# Substitutions in a nanobody against an HPr family phosphocarrier protein

The target was an HPr family phosphocarrier protein from Lachnospiraceae.

Target sequence: MANKTITVKNALDTRQAALFVQTASKFKSDVKISINDKMVNAKSLMCIISLGLAEGIEATISAEGEDAEQAVNEVAAVIC

Starting nanobody binder, numbered sequentially along the chain: EVQLVESGGGLVQPGGSLRLSCTASGMTSDTYLIGWYRQAPGNQRELAATIDSEGSTYYADSVKGRFTISRDKNTVYLQMNSLKPEDTAVYYCHLLLILSSGGFVDYWGQGTQVTVSS

The predicted pose of the binder on its target:
């Protein structure tokens, strides 16, 4: 299991949310993201949209699986 | 070819209600998000509400509790209640199609004006 906490640089519009999900989907690990105790599947577009990733919010990306460390690093890079 | 036909909008007093609709035709995927962005003069376009092909919804905090998005087949509706002057904006229907190949494509409507003023 790996995790990484980041500050969201820019609010995600629908296209950026789709890119985030596409990036997470490249990895075999289970990838999740959380803010304010709400944790969602990072591979689900509506879950990411519903989470409300706004500029300046602190989010934690976590992954469990063989490629978990690479997954958290690459997924975090989309939003920080 | 995907086409978005918007209707609704207009002038309403504070506290009033409006209902927007958007019909999408020619869609090539069963996986999508459809909803409304809005843009007030001098501001960036922002996502107000969206609904996916499975019925899950999202609302921006500024409209939550006042706006309700719903879908009947290829038509999406935005019920706007308790309208405030800050809701004044052009509302754009936006469709995001999720392709089975993992990519996506999006489409925009031409926009409909909503004005909330006494």
């Amino acid at each position: 299991m790996a995790n990484k906490t980041i500050t969201v640089k820019n609010a995600l519009d629908t296209r950026q949310a789709a890119l985030f999900v596409q990036t997470a989907s490249k990895f075999k690990s289970d990838v999740k993201i959380s803010i304010n105790d709400k944790m969602v599947n990072a591979k689900s577009l509506m879950c990411i949209i519903s989470l409300g990733l706004a500029e300046g919010i602190e989010a934690t990306i976590s992954a469990e699986g063989e490629d978990a460390e690479q997954a958290v690093n690459e997924v975090a890079a989309v939003i920080c | 070819e995907v086409q978005l036909v918007e209707s609704g909008g207009g002038l309403v007093q504070p506290g009033g209600s409006l209902r927007l609709s958007c019909t999408a035709s020619g869609m090539t995927s069963d996986t999508y998000l459809i909803g409304w962005y809005r843009q007030a003069p001098g501001n960036q376009r922002e996502l107000a509400a969206t609904i996916d092909s499975e019925g899950s919804t999202y609302y921006a905090d500024s409209v939550k509790g006042r706006f309700t998005i719903s879908r009947d087949k290829n038509t999406v509706y935005l019920q706007m209640n308790s309208l405030k002057p800050e809701d004044t904006a052009v509302y754009y229907c936006h469709l995001l199609l999720i392709l089975s190949s993992g990519g996506f494509v999006d489409y925009w409507g031409q926009g409909t004006q909503v004005t909330v003023s006494s």

All structures and binding changes described here were predicted by computer, and none was measured in the lab.

## The CDR loops in the starting pose

In the variant with binder substitutions Tyr58 to Phe and Asp106 to Ser, predicted recognition of the target was poorer than in the starting sequence, which remained the parent sequence. Tyr58 in CDR2 had rested against target Ile49 and Ser50, and Asp106 in CDR3 had formed a salt bridge with target Arg15. Phe lacks the hydroxyl and Ser lacks the charge. Either loss could have mattered, but the variant could not be placed reliably on the target.

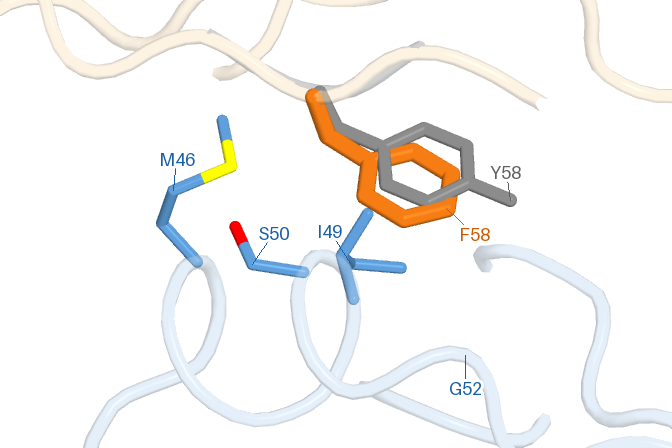
Tyr58 to Phe is overlaid on the parent pose near target Met46, Ile49, Ser50 and Gly52, with the old side chain gray, the new one orange and target residues blue. Here and below, any dashes link polar atoms that lie close in one sampled model; the text goes by what most predictions agree on, which may be fewer bonds.

When Leu33 to Tyr and Ile51 to Phe were introduced, predicted binding stayed about the same, and neither was kept. Leu33 in CDR1 had lain against target Leu45 and Met46, while Ile51 in CDR2 had no consistent contact. Aromatic rings might have preserved the hydrophobic character of both sites, though the pose was too uncertain to show how they fitted.

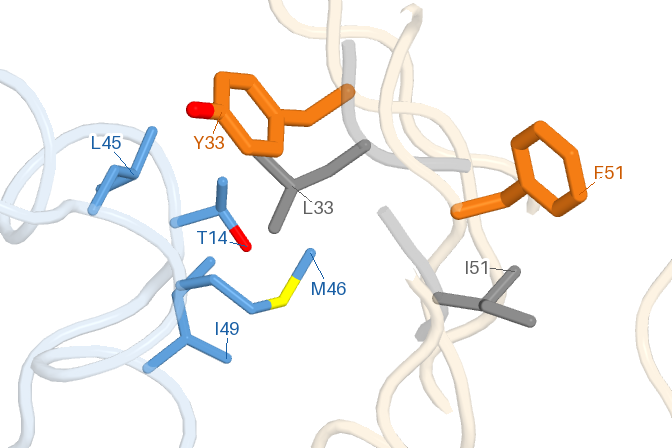
Leu33 to Tyr and Ile51 to Phe are shown with target Thr14, Leu45, Met46 and Ile49.

Glu54 to Arg with Thr57 to Ala yielded a binder expected to grip the target about as firmly as the parent sequence, which was retained. Position 54 in CDR2 made no lasting contact with either charge, and Ala57 only grazed target Met46. The charge reversal probably mattered little because it lay outside the contact surface.

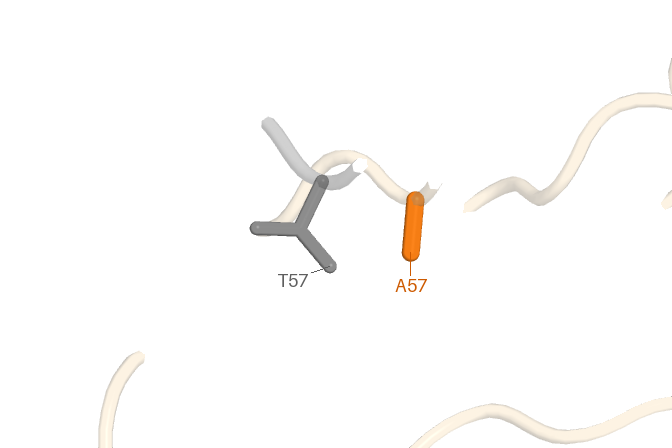
Thr57 to Ala is shown with no target residue close enough to draw.

For Leu96 to Thr with Ile98 to Glu, the prediction was weaker binding, and the pair was dropped. In CDR3, Leu96 had packed against target Thr14, and Ile98 had brushed target Leu45. No dependable pose emerged. Shortening one hydrophobic side chain and charging the other may have left these target residues less well covered.

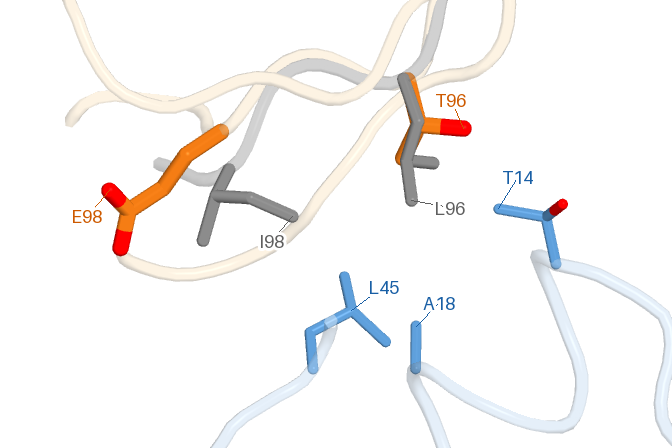
Leu96 to Thr and Ile98 to Glu are overlaid on the parent pose beside target Thr14, Ala18 and Leu45.

Changing Ile51 to Gln and Leu96 to Asn seemed to hurt predicted binding, so the parent sequence stood. Of the original residues, only Leu96 had a steady partner, target Thr14. An amide is costly to bury without hydrogen bonds, which made Asn96 a reasonable suspect, although the variant's placement was unclear and Gln51 could have contributed.

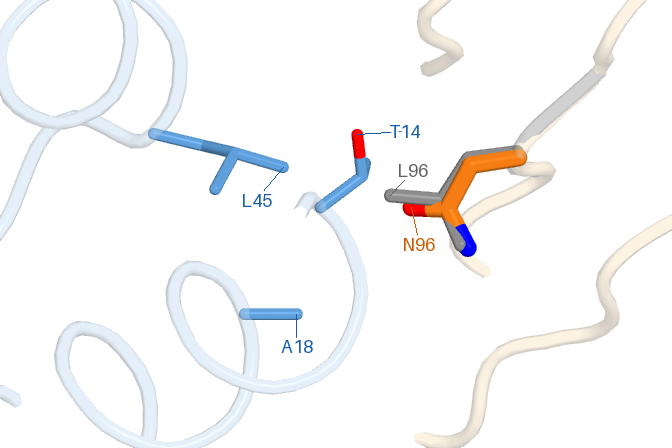
Leu96 to Asn is overlaid on the parent pose beside target Thr14, Ala18 and Leu45.

With Ile51 to Tyr and Tyr58 to Leu in place, the binder plausibly bound worse according to the prediction, and it was set aside. Leu could not reproduce the flat ring that had met target Ile49 and Ser50, while Tyr51 added bulk at a site with no steady target contact. Without a trustworthy pose, the two effects could not be separated.

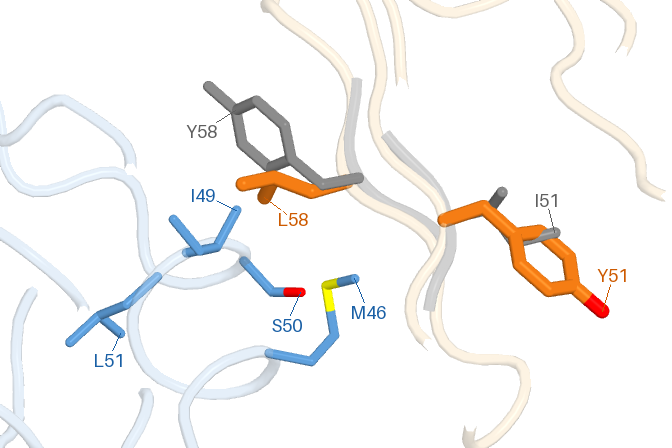
Tyr58 to Leu and Ile51 to Tyr are overlaid on the parent pose near target Met46, Ile49, Ser50 and Leu51.

## Around target Arg15 and Met46

In the variant carrying Thr31 to Asn and Asp106 to Glu, predicted recognition was intact but no better, so the parent sequence stayed. Position 31 in CDR1 had no regular contact before or after. Glu106 kept the salt bridge to target Arg15 and also packed against it, suggesting that either length of acidic side chain could reach the arginine.

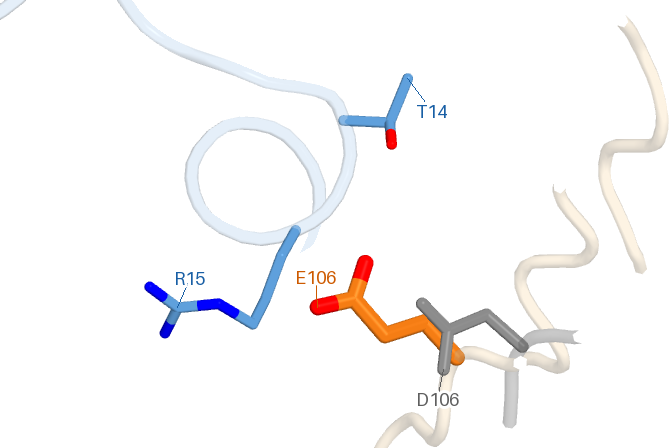
Asp106 to Glu is shown with target Thr14 and Arg15.

Introducing Ser56 to Asp and Phe104 to Met left modelled binding about level, and neither was adopted. In CDR3, Phe104 had leaned on target Arg15 and Ala18. Met104 instead met target Ala18 and Leu19 and hydrogen bonded through its backbone to target Arg15, which binder Leu96 now also reached. In CDR2, Asp56 pressed more closely on target Met46 than Ser had, while binder Leu33 lost that methionine. The gains and losses may have cancelled.

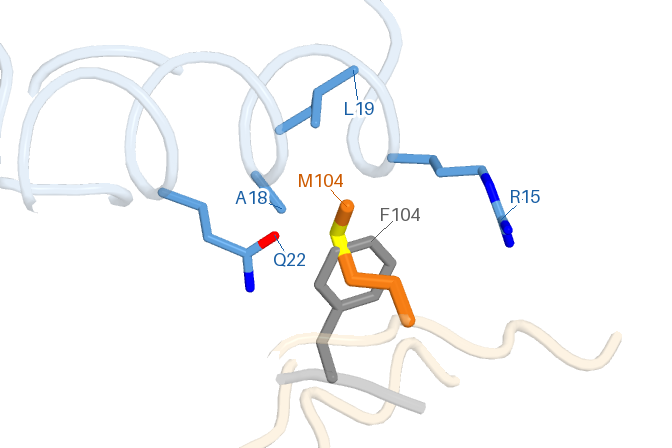
Phe104 to Met is shown with target Arg15, Ala18, Leu19 and Gln22.

Ser56 to Lys with Ile98 to Lys gave a binder predicted to grip more firmly, and it became the parent sequence. Lys56 only skimmed target Met46, as Ser had, and position 98 traded a faint contact with target Leu45 for one with target Gln22. Elsewhere, binder Tyr32 settled against target Ala18 and Leu45, and Leu33 exchanged target Met46 for target Thr14. Binder His94 left that threonine, and Asp106 lost its salt bridge. The lysines' own contacts did not explain the gain, which may have come from a shift in how the binder sat.

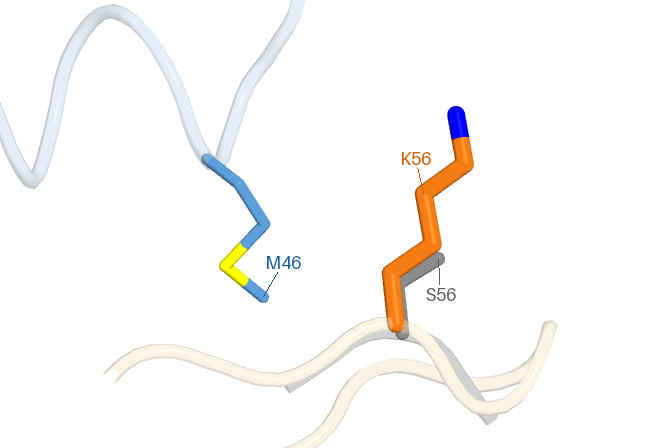
Ser56 to Lys is shown near target Met46, with the previous binder overlaid on the new pose.

## CDR2 and the CDR3 segment facing target Gln22

For Thr50 to Val alone, the computed verdict was far weaker binding, and Thr was retained. This CDR2 residue had made only light contact with target Met46 and Ile49, yet the variant had no reliable pose. Val is nearly the same size but has a methyl in place of the hydroxyl. That hydroxyl may have supported the local structure, since the target contacts alone did not account for so large a loss.

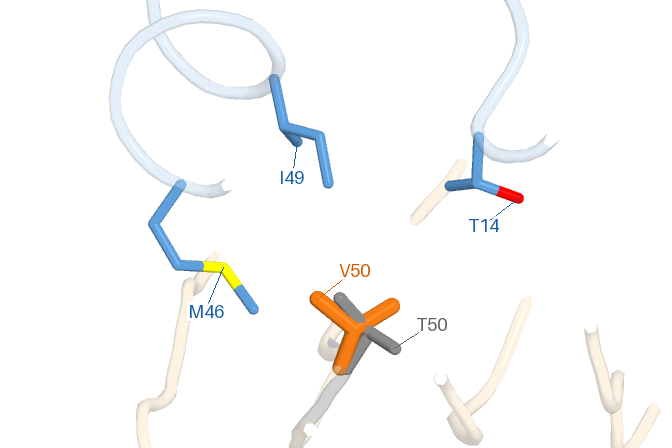
Thr50 to Val is overlaid on the parent pose near target Thr14, Met46 and Ile49.

The combination of Leu97 to Gln and Gly103 to Ser appeared to hurt predicted binding badly and was discarded. Leu97 had no steady partner on the target, and Gly103 had just reached target Gln22. The variant could not be positioned with confidence. Losing a hydrophobic side chain or glycine's backbone freedom might have changed the shape of CDR3.

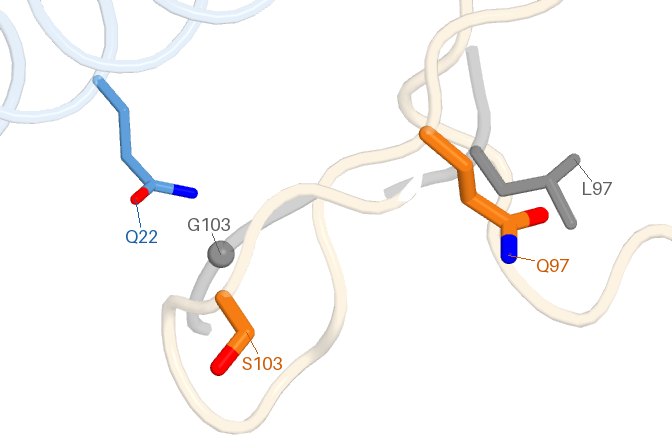
Gly103 to Ser and Leu97 to Gln are overlaid on the parent pose with target Gln22.

With Thr31 to Val and Thr57 to Ile in place, the modelled binder plausibly bound better, and both were carried forward. Val31 stayed clear of the target, and Ile57 touched target Met46 as lightly as Thr had. Neighboring Lys56 now packed against that methionine. Meanwhile, binder Tyr37 and Leu47 lost their packing against target Thr14, and Tyr37 lost its hydrogen bond to that residue's backbone. A more hydrophobic setting for target Met46 may have helped, but neither substitution could be credited alone.

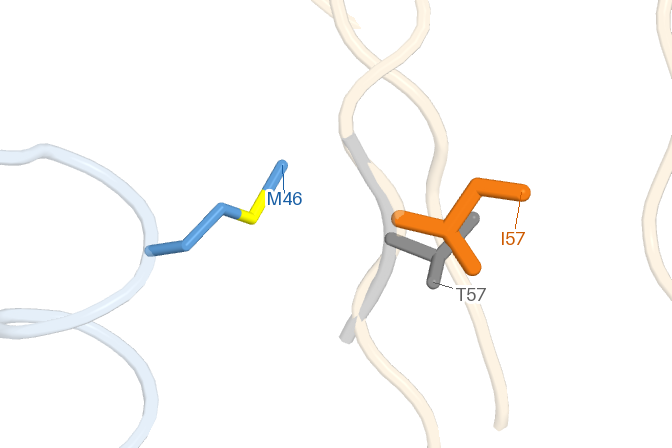
Thr57 to Ile is shown with target Met46.

In the Tyr58 to Ser and Gly102 to Gln variant, predicted recognition was far poorer, and the parent sequence was kept. Ser removed the ring that had covered target Ile49 and Ser50. Gln added a side chain where the glycine backbone in CDR3 had hydrogen bonded to target Gln22. Lost packing and a strained loop were both possible causes, with no credible pose to distinguish them.

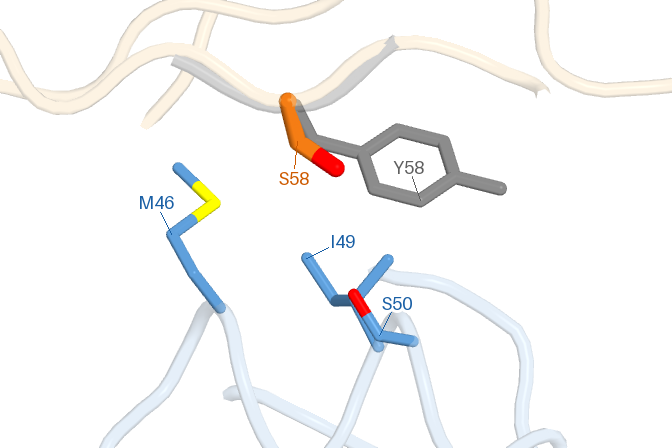
Tyr58 to Ser is overlaid on the parent pose near target Met46, Ile49 and Ser50.

## The helical surface from target Thr14 across to Ser50

When Leu96 to Tyr was introduced alone, predicted binding improved, and this variant became the parent sequence. Leu96 had been resting against target Arg15. Tyr96 instead packed against target Thr14, Leu45 and Ile49 and hydrogen bonded to the threonine's backbone. Tyrosine probably suited the site because its ring could span both helices while offering a polar tip, a reach that the earlier Thr and Asn lacked.

The surrounding contacts also shifted. Binder Leu33 regained target Met46, Leu47 met target Ile49, and Tyr37 swapped a hydrogen bond to target Thr14 for packing. Binder Tyr32 lost target Ala18, and Tyr58 lost target Ile49.

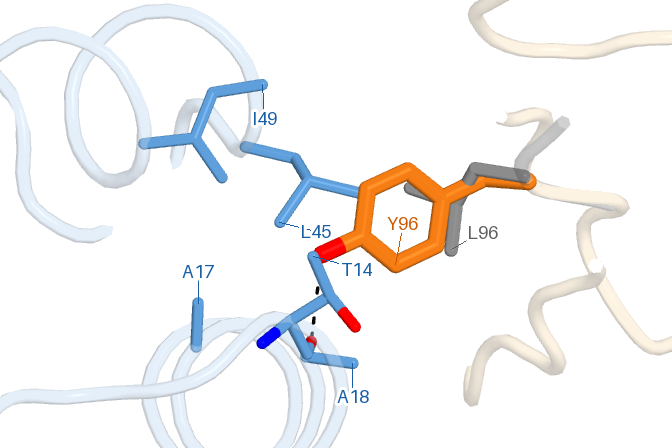
Leu96 to Tyr is shown with target Thr14, Ala17, Ala18, Leu45 and Ile49, with the previous binder overlaid on the new pose.

Lys56 to Gln with Tyr58 to Asn produced a binder expected to hold less firmly, and it was not kept. Gln56 only grazed target Met46, where Lys had packed. Asn58 still met that methionine but replaced the ring's packing against target Ser50 with a hydrogen bond. The new bond apparently did not make up for the smaller nonpolar surface of the two amides.

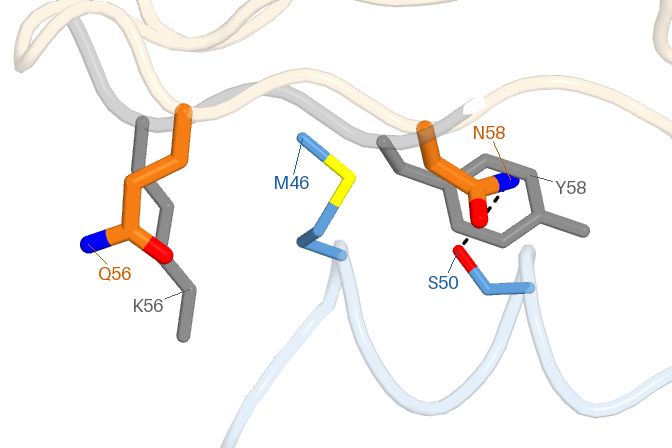
Tyr58 to Asn and Lys56 to Gln are shown with target Met46 and Ser50.

For Ile57 to Leu with Tyr58 to Asn, the prediction was much weaker binding, so the parent sequence stood. Ile57 had lightly touched target Met46, and Tyr58 had lain against target Met46 and Ser50. The variant gave no convincing pose. Since the preceding variant also carried Asn58 and lost less, the accompanying substitution seemed to matter, perhaps because Leu lacks the branching near the backbone that favors an extended strand.

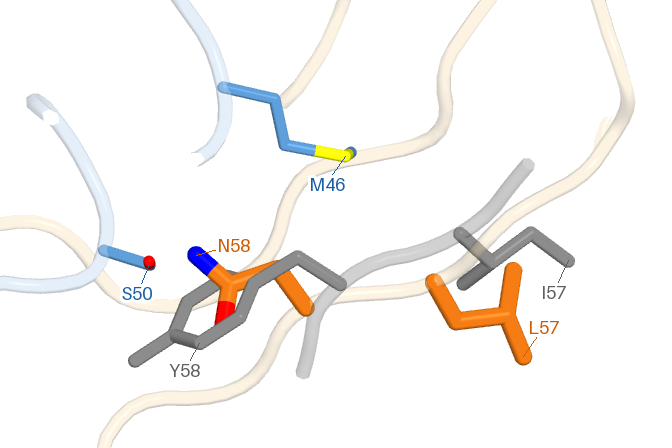
Tyr58 to Asn and Ile57 to Leu are shown with target Met46 and Ser50.

Changing Ile57 to Ala and Tyr96 to Leu seemed to do severe harm to computed binding, and both were rejected. Ala57 kept a slight contact with target Met46. Leu96 returned to target Arg15, giving up the backbone hydrogen bond and the packing across target Thr14, Leu45 and Ile49. Binder Leu33, Tyr37 and Leu47 lost the packing they had gained with Tyr96, although some older contacts returned. This fitted an important role for the tyrosine, but Ala57 may have added to the loss.

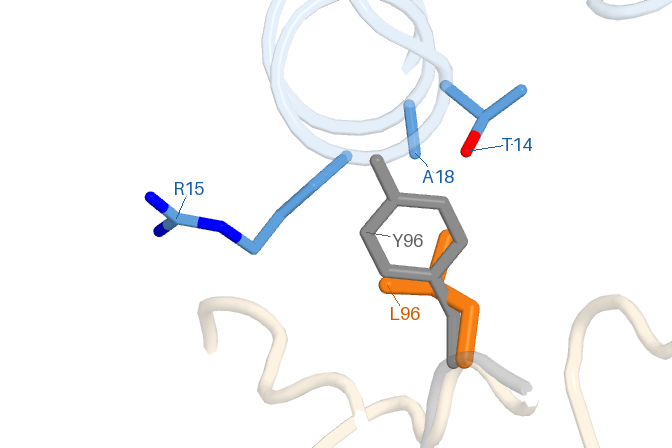
Tyr96 to Leu is shown with target Thr14, Arg15 and Ala18, with the previous binder overlaid on the new pose.

With Ile51 to Thr in place, the binder was predicted to bind much as before, and the substitution was not adopted. Both side chains made only glancing contact with target Met46, so this position probably contributed little directly.

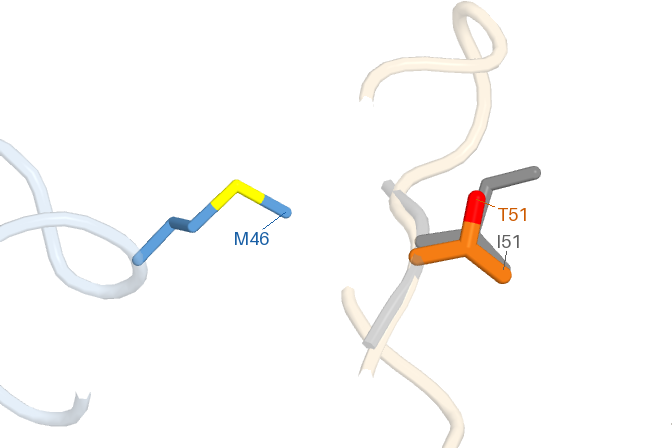
Ile51 to Thr is shown with target Met46.

## The whole interface

The best design overall combined Thr31 to Val, Ser56 to Lys, Thr57 to Ile, Leu96 to Tyr and Ile98 to Lys. Its predicted binding was far better than that of the starting sequence, and its interface was modelled with moderate confidence.

Final binder sequence: EVQLVESGGGLVQPGGSLRLSCTASGMTSDVYLIGWYRQAPGNQRELAATIDSEGKIYYADSVKGRFTISRDKNTVYLQMNSLKPEDTAVYYCHLYLKLSSGGFVDYWGQGTQVTVSS

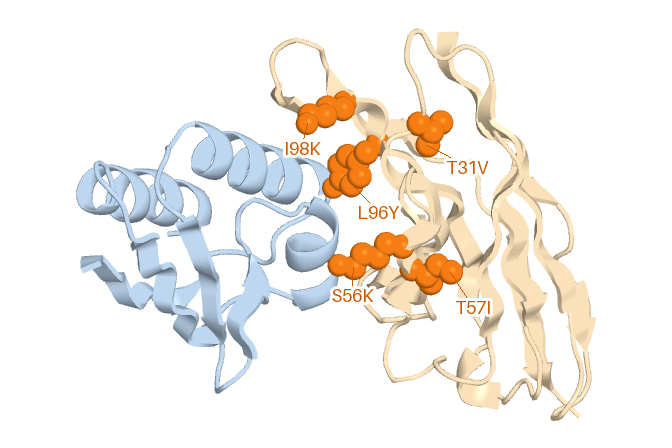
The final complex is shown with the target pale blue, the binder pale orange and the side chains that differ from the start as orange spheres.

The predictions favored a binder that covered the target's hydrophobic helical surface with aromatic and aliphatic side chains. The clearest preference was for Tyr at binder position 96, spanning target Thr14, Leu45 and Ile49 with a hydrogen bond to the backbone. Binder Tyr32, Leu33 and Leu47 added packing across target Leu45, Met46 and Ile49, while Phe104 covered target Ala18, Val21 and Leu45. Binder Thr50, Asp52, Lys56 and Tyr58 surrounded target Met46, and Tyr37, His94 and Trp108 gathered around target Thr14. Binder Asp106 hydrogen bonded to that threonine and again paired with target Arg15, although this salt bridge had not been present in every improved design.

The predictions also favored keeping Thr50 and Tyr58 in the binder and, less certainly, an acid at 106, a long side chain at 56 and Ile at 57. They argued directly against Val50. On the evidence of paired substitutions only, they also argued against short polar residues at 96, any tested replacement of Tyr58, and disturbing Leu97 or the CDR3 glycines at 102 and 103.